Minibinder design against an endonuclease

The target was an endonuclease from Bacteria candidate phyla, or possibly one domain of it.

Target sequence: MKEEYRVYVLYSEGLKQTYTGHTGSLDRRLFRHNNGLEKSTKHGAPWILIYEEPFSTRTEAIKKEKELKTGKGRDFLKSFRPGSPPRRTKD

Starting binder sequence: LSGLSDEELKNAYFAGVDVFIQALKESLGVKITEETQDEFDRMFGNYEDYEAVERSYRLVREHFDRFPEGVKVKVRVLLEVMKEIMRRLAQ

A model of the two together, with the target as the first chain:
Amino acid sequence: MKEEYRVYVLYSEGLKQTYTGHTGSLDRRLFRHNNGLEKSTKHGAPWILIYEEPFSTRTEAIKKEKELKTGKGRDFLKSFRPGSPPRRTKD
Amino acid sequence: LSGLSDEELKNAYFAGVDVFIQALKESLGVKITEETQDEFDRMFGNYEDYEAVERSYRLVREHFDRFPEGVKVKVRVLLEVMKEIMRRLAQ
């Protein structure tokens, strides 16, 4: 598979917080987050996926993850949270 | 196992994979890092591809005899789940 890694962002309605990470399988990693198998996120379950982006390499995914964890990245992600005003898109 | 929905089987599979990873850690001394978790995600995450599941099945089988008998009982559940996944994919 050419796109073997994903950067993802989860949202917890209970905590009103996001979590940003990367993975080799989104389905498996979401299972872990929502079943209390990831220490950093177990108290915020359930988590919903609000953003994902595929990458060919782990290094590229990590670079994007770091970018999304900056102030600008957090501003970008605000419009993806449930209940946010609709964002404008190019389409 | 044949009575499980596809979703229930997927959940049983991912739960079983976590049992196996814990067995590697506790019984065989494998160190679990963020990088090894990403690799496990990639390795076990493609549950809709017959060849990927077959390869993962053989990997689990290769380590199976090294586990204590009580651990084997738990890991055997994963092996049966993988067989059922492969059976459904072959239909």

All structures and outcomes here came from a structure prediction model, and real binding may differ.

Round 1. Q37Y replaced a glutamine in the binder's second helix that lightly touched target R28, R29 and R32. Predicted affinity was about the same, and the starting design remained the incumbent. The tyrosine only grazed target R29 and R32. Elsewhere, binder F14 gained a backbone hydrogen bond to target R28, and binder R42 lost its salt bridge to target E4. An aromatic ring apparently offered these arginines little.

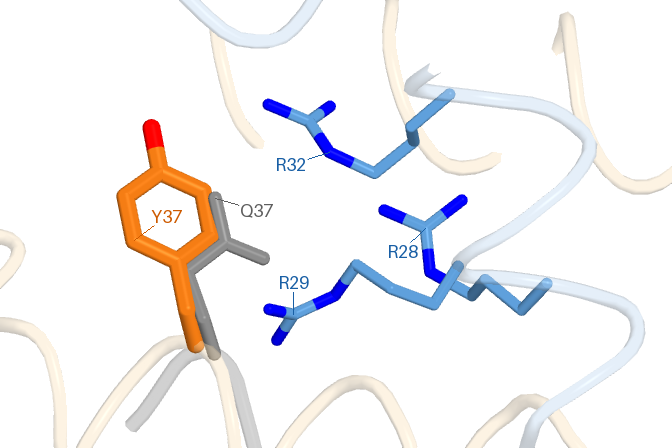
Q37Y, with the old side chain in gray, the new one in orange, and target R28, R29 and R32 in blue. Dashes in these pictures mark polar contacts in a single prediction; the text goes by what most predictions agree on, which may be fewer bonds.

Round 2. F14P + D18S changed the binder's first helix, where F14 rested against target D27, R28 and F31, and D18 formed salt bridges with target R28 and R32 and touched target L37. The variant was predicted to bind far worse and was dropped. The model could not place it reliably. Proline probably disturbed the helix while removing an aromatic surface, and serine gave up a complementary charge, but the effects were not separated.

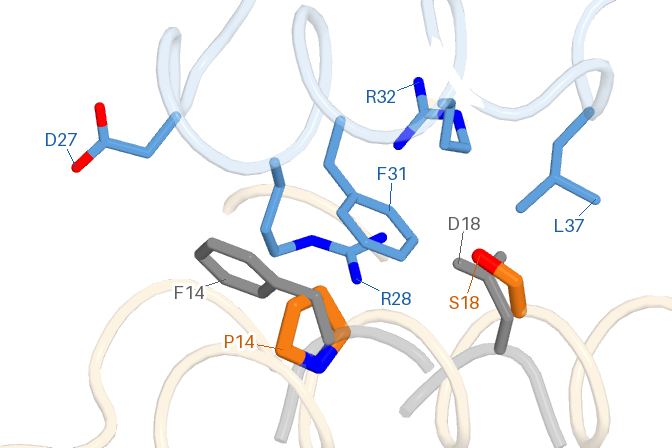
F14P + D18S with target D27, R28, F31, R32 and L37.

Round 3. Q37M + G45Y altered the glutamine beside the target's arginines and a binder glycine that just reached target S25. By the model, this design was far less likely to bind, and neither edit was kept. No dependable bound arrangement emerged. Since position 37 had already tolerated tyrosine, crowding at position 45 seemed the likelier cause, though G45Y was never tested alone.

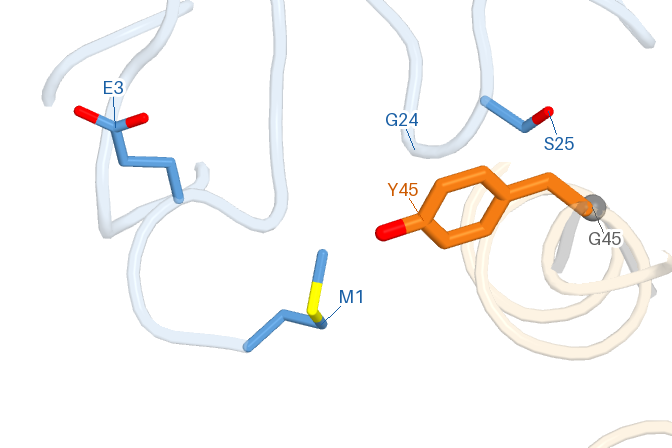
G45Y, laid onto the earlier design's pose, with target M1, E3, G24 and S25.

Round 4. E34D shortened a second-helix residue in marginal contact with target H22 and R58. Predicted binding was essentially unchanged, so the incumbent stayed. The aspartate kept only a light touch on target R58, while binder A15 came against target F31. Retaining the charge at such a loosely engaged position probably left little to gain or lose.

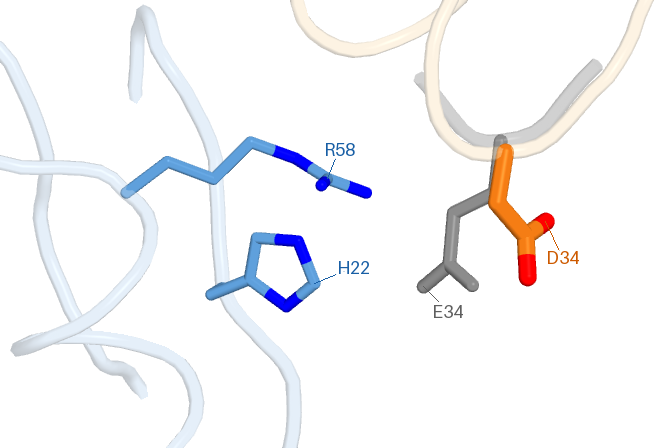
E34D with target H22 and R58.

Round 5. Q37E + N46R changed the binder glutamine that brushed target R28, R29 and R32, along with a loop asparagine that had no lasting contact. The pair was predicted to strengthen binding and was carried forward. Binder E37 formed salt bridges with target R28 and R29, while binder D38 lost its bridge to that same R29. Binder R46 found no consistent partner. Adding an acid beside the arginine cluster was the likely benefit, although neither edit was isolated.

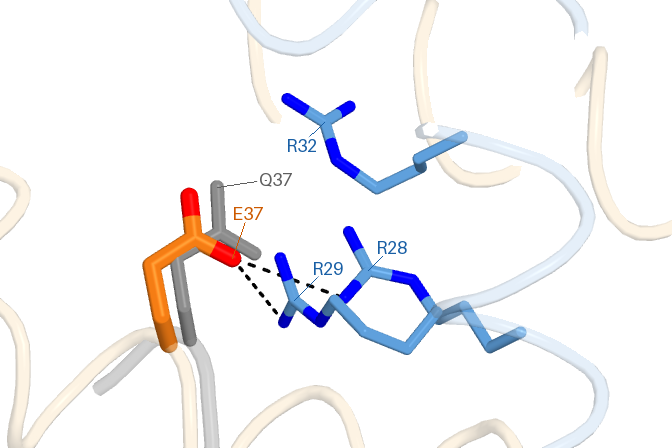
Q37E with target R28, R29 and R32.

Round 6. D38Q replaced a second-helix aspartate that hydrogen-bonded to target H22 and formed a salt bridge with target R58. The design was predicted to bind about as well as the incumbent and was not adopted. Glutamine hydrogen-bonded to the backbone of target H22 and G24 and still lay against target R58, whose salt bridge passed to binder E35. The exchange of polar contacts appeared roughly even.

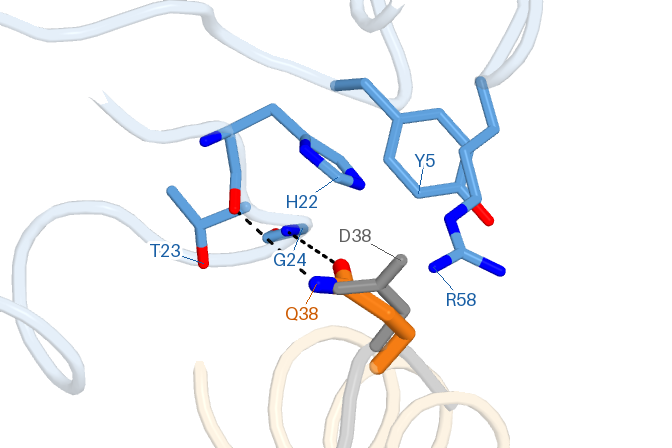
D38Q with target Y5, H22, T23, G24 and R58.

Round 7. D18E + D38Q + V71F changed the binder aspartate paired with target R28 and R32, the aspartate contacting target H22 and R58, and a fourth-helix valine outside the interface. Predicted affinity was higher, and this design became the incumbent. Binder E18 kept its salt bridges and reached target L37, while binder Q38 hydrogen-bonded to the backbone and side chain of target H22. Binder F71 did not engage the target. Nearby, binder E34 took over target R29 from binder E37, whose backbone bonded to target R28, and binder E35 paired with target R58. The longer acid at position 18 may have helped, but this round alone could not assign credit.

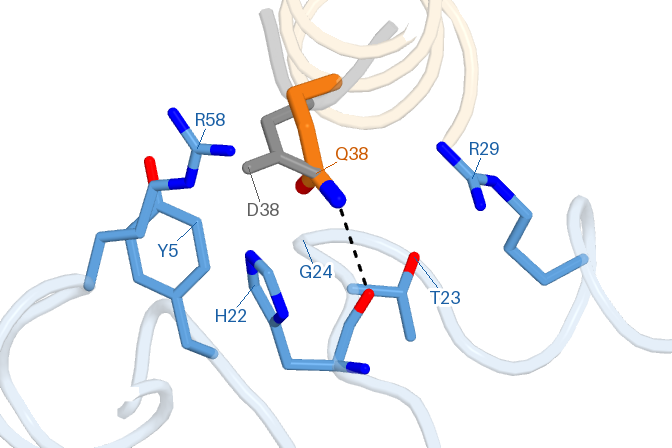
D38Q with target Y5, H22, T23, G24, R29 and R58.

Round 8. E18D shortened the binder glutamate that bridged to target R28 and R32 and lay against target R32 and L37. The edit was predicted to weaken binding, so E18 stayed. Aspartate preserved the salt bridges but lost the packing. Binder E34 also let go of target R29, and binder E37 traded target R32 for R29. With charge unchanged, the result suggested that glutamate's extra reach mattered and had contributed to the previous round's gain.

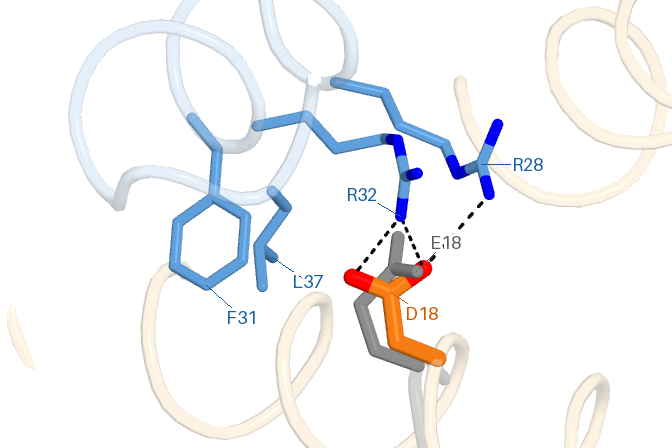
E18D with target R28, F31, R32 and L37.

Round 9. R42V replaced a second-helix arginine that by then only skimmed target E4, Y5 and G24. The variant was predicted to bind better and took over as the incumbent. Valine settled against target Y5, binder Q38 gained packing with target H22, and binder R46 hydrogen-bonded to the backbone of target G24. A compact nonpolar side chain probably suited the tyrosine ring better than a long, flexible, charged one, and may have let its neighbors fit more closely.

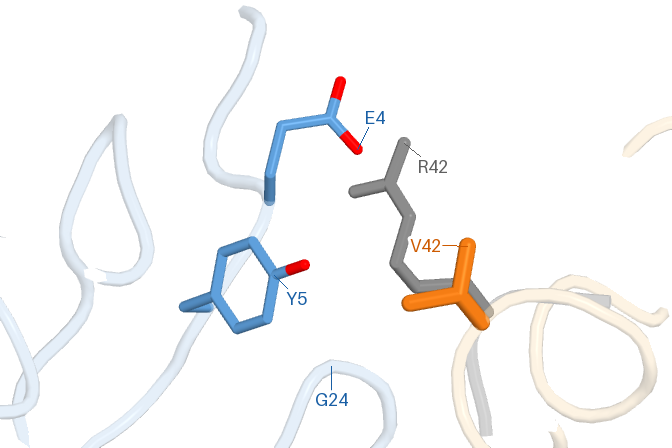
R42V with target E4, Y5 and G24.

Round 10. D6F changed an aspartate early in the binder's first helix that had no regular contact with the target. By the model, the variant was less likely to bind, and it was set aside. Phenylalanine found no partner either, yet binder E34 lost its salt bridge to target R29 and binder Q38 lost a hydrogen bond to target H22. Contacts at position 6 did not explain this; an indirect effect on the helix or overall charge was possible.

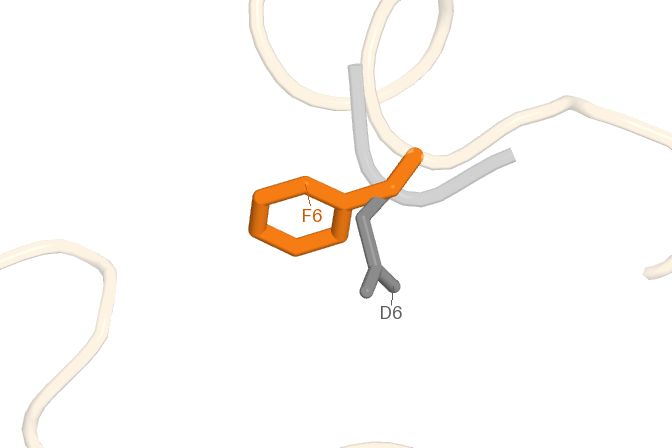
D6F, with no target residue near enough to draw.

Round 11. G70S added a small polar side chain at a fourth-helix position away from the interface. Predicted affinity held about level, and the incumbent was retained. Serine likewise stayed clear of the target and the existing contacts persisted, as would fit a tolerant site outside the binding face.

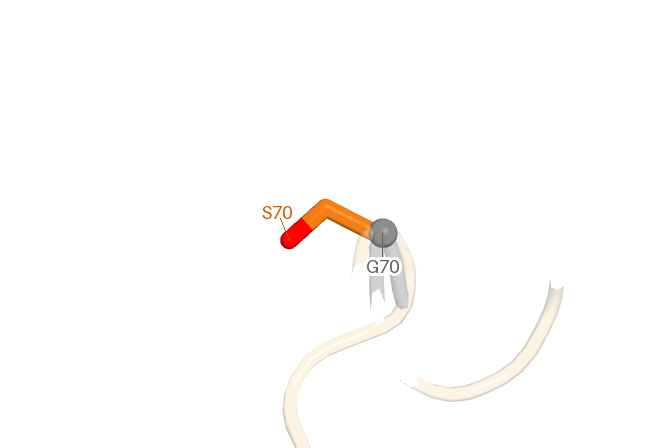
G70S, with no target residue near enough to draw.

Round 12. I21E + E37D + G45H edited both of the binder's contacting helices. I21 grazed target R28, E37 formed salt bridges with target R28 and R32, and the backbone of G45 hydrogen-bonded to target S25. The combination was predicted to weaken binding greatly and was discarded. Its placement was too uncertain for contacts to be read. As in round 3, a bulky residue had replaced G45, suggesting limited room there, though the other edits could also have contributed.

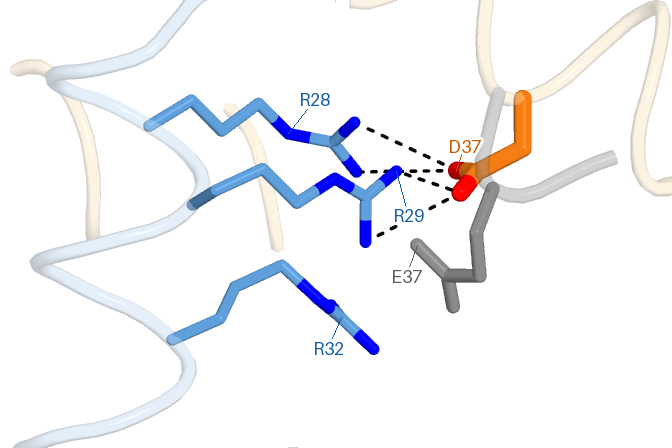
E37D with target R28, R29 and R32.

Round 13. A52P put proline in the binder's third helix, where alanine had no persistent contact with the target. The model rated binding about equally likely, and the edit was not kept. Proline also stayed off the target, while binder E48 came near the like-charged target D27. Neither that approach nor the restricted backbone seemed to cost much.

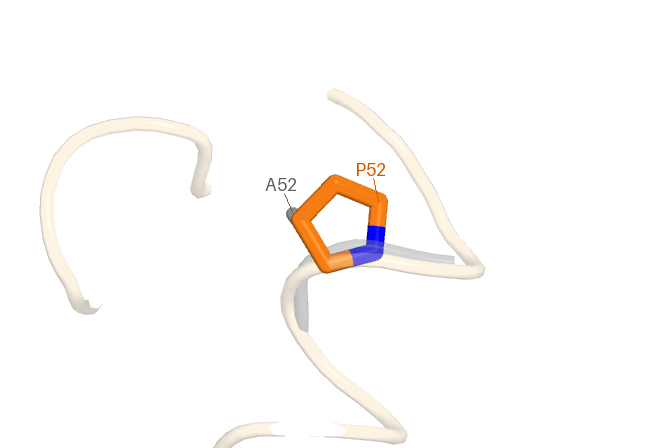
A52P, with no target residue near enough to draw.

Round 14. N11K + E18D + Q38D changed a binder asparagine that lightly touched target F31, the glutamate spanning target R28, R32 and L37, and the glutamine against target H22 and R58. Predicted affinity was much lower, and the incumbent stood. Binder K11 lay against target F31, binder D18 again kept its salt bridges without the packing, and binder D38 paired with target R29 and R58 as binder E34 and E35 lost those partners. E18D probably explained part of the drop. The contacts did not clearly account for its size, since aspartate and glutamine at position 38 had been comparable in round 6.

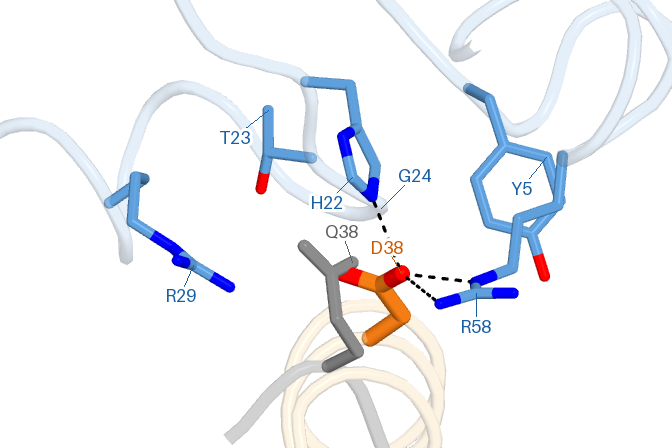
Q38D with target Y5, H22, T23, G24, R29 and R58.

Round 15. I21Q + E37D + Q38W replaced the binder isoleucine near target R28, the glutamate bridging target R28 and R32, and the glutamine hydrogen-bonded to target H22. The design was predicted to bind far worse and went no further. Binder Q21 hydrogen-bonded to target R28, and binder D37 paired with target R28 and R29 but sat near the negative target E38. Binder W38 leaned on target Y5 and R58 without bonding to H22, and binder Y47 lost its hydrogen bond to target D27. Lost hydrogen bonds and charge repulsion plausibly outweighed the new contacts, though no single edit could be blamed.

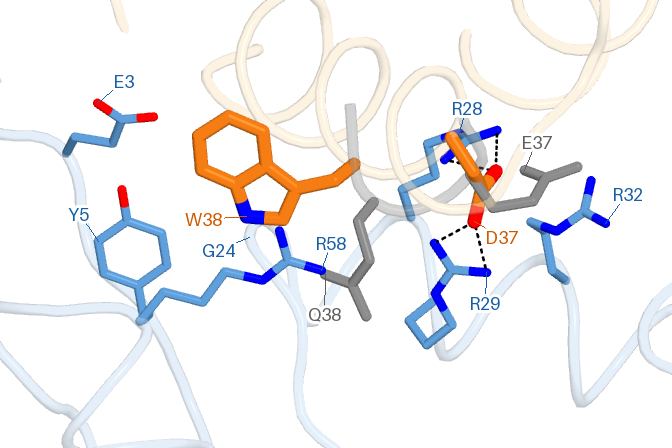
E37D + Q38W with target E3, Y5, G24, R28, R29, R32 and R58.

Round 16. N11F + D41W changed the binder asparagine beside target F31 and a second-helix aspartate that hydrogen-bonded to target T23, touched target G24 and formed salt bridges with target R28 and R29. By the model, binding was far less likely, and the incumbent remained. The variant had no reliable position on the target. Tryptophan could not reproduce the aspartate's charged network and probably crowded the site, although a contribution from N11F could not be excluded.

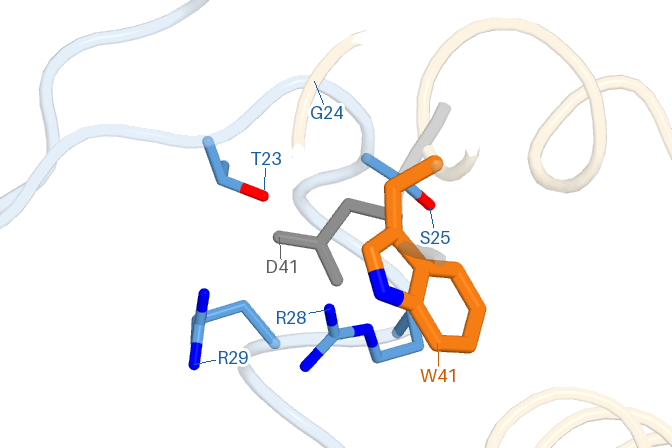
D41W with target T23, G24, S25, R28 and R29.

The best design overall came from round 9. It carried D18E + Q37E + D38Q + R42V + N46R + V71F and was predicted to bind far better than the starting design, with a confidently modelled interface.

Final binder sequence: LSGLSDEELKNAYFAGVEVFIQALKESLGVKITEETEQEFDVMFGRYEDYEAVERSYRLVREHFDRFPEGFKVKVRVLLEVMKEIMRRLAQ

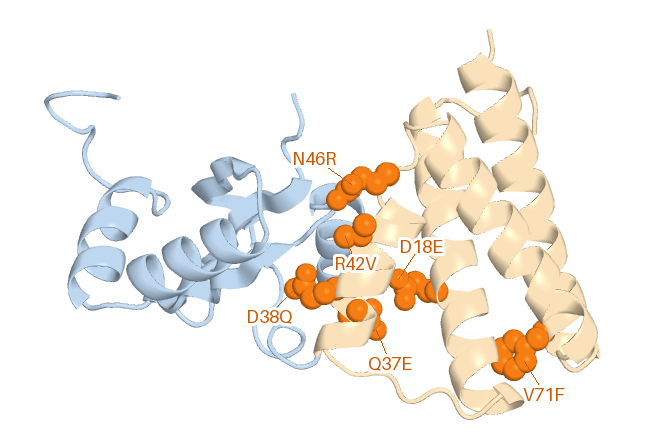
The final complex, with the target in pale blue, the binder in pale orange, and side chains that differ from the start as orange spheres.

The predictions favored acidic side chains around the target's arginines. Binder E18 and E37 paired with target R28 and R32, binder D41 with target R28 and R29, and binder E34 and E35 with target R29 and R58, respectively. Length mattered at position 18, where glutamate outperformed aspartate in a direct comparison. Support for glutamate at 37 and aspartate at 41 came from their contacts and from combined edits.

Beside this charged core, the predictions favored valine over arginine at binder position 42, against target Y5, and accepted either glutamine or aspartate at 38 as a hydrogen-bonding partner for target H22. Binder F14 supplied an aromatic surface against target D27, R28 and F31. At the end of the second helix and in the following loop, binder G45 bonded to target S25, binder R46 to target E4 and G24, and binder Y47 to target D27.

The model disfavored designs with bulky residues at binder positions 38, 41 or 45, or with proline at 14 plus serine at 18, though all of those warnings rested on combined edits. Away from the interface, G70S and A52P changed little, but D6F lowered predicted affinity and was also an edit to avoid.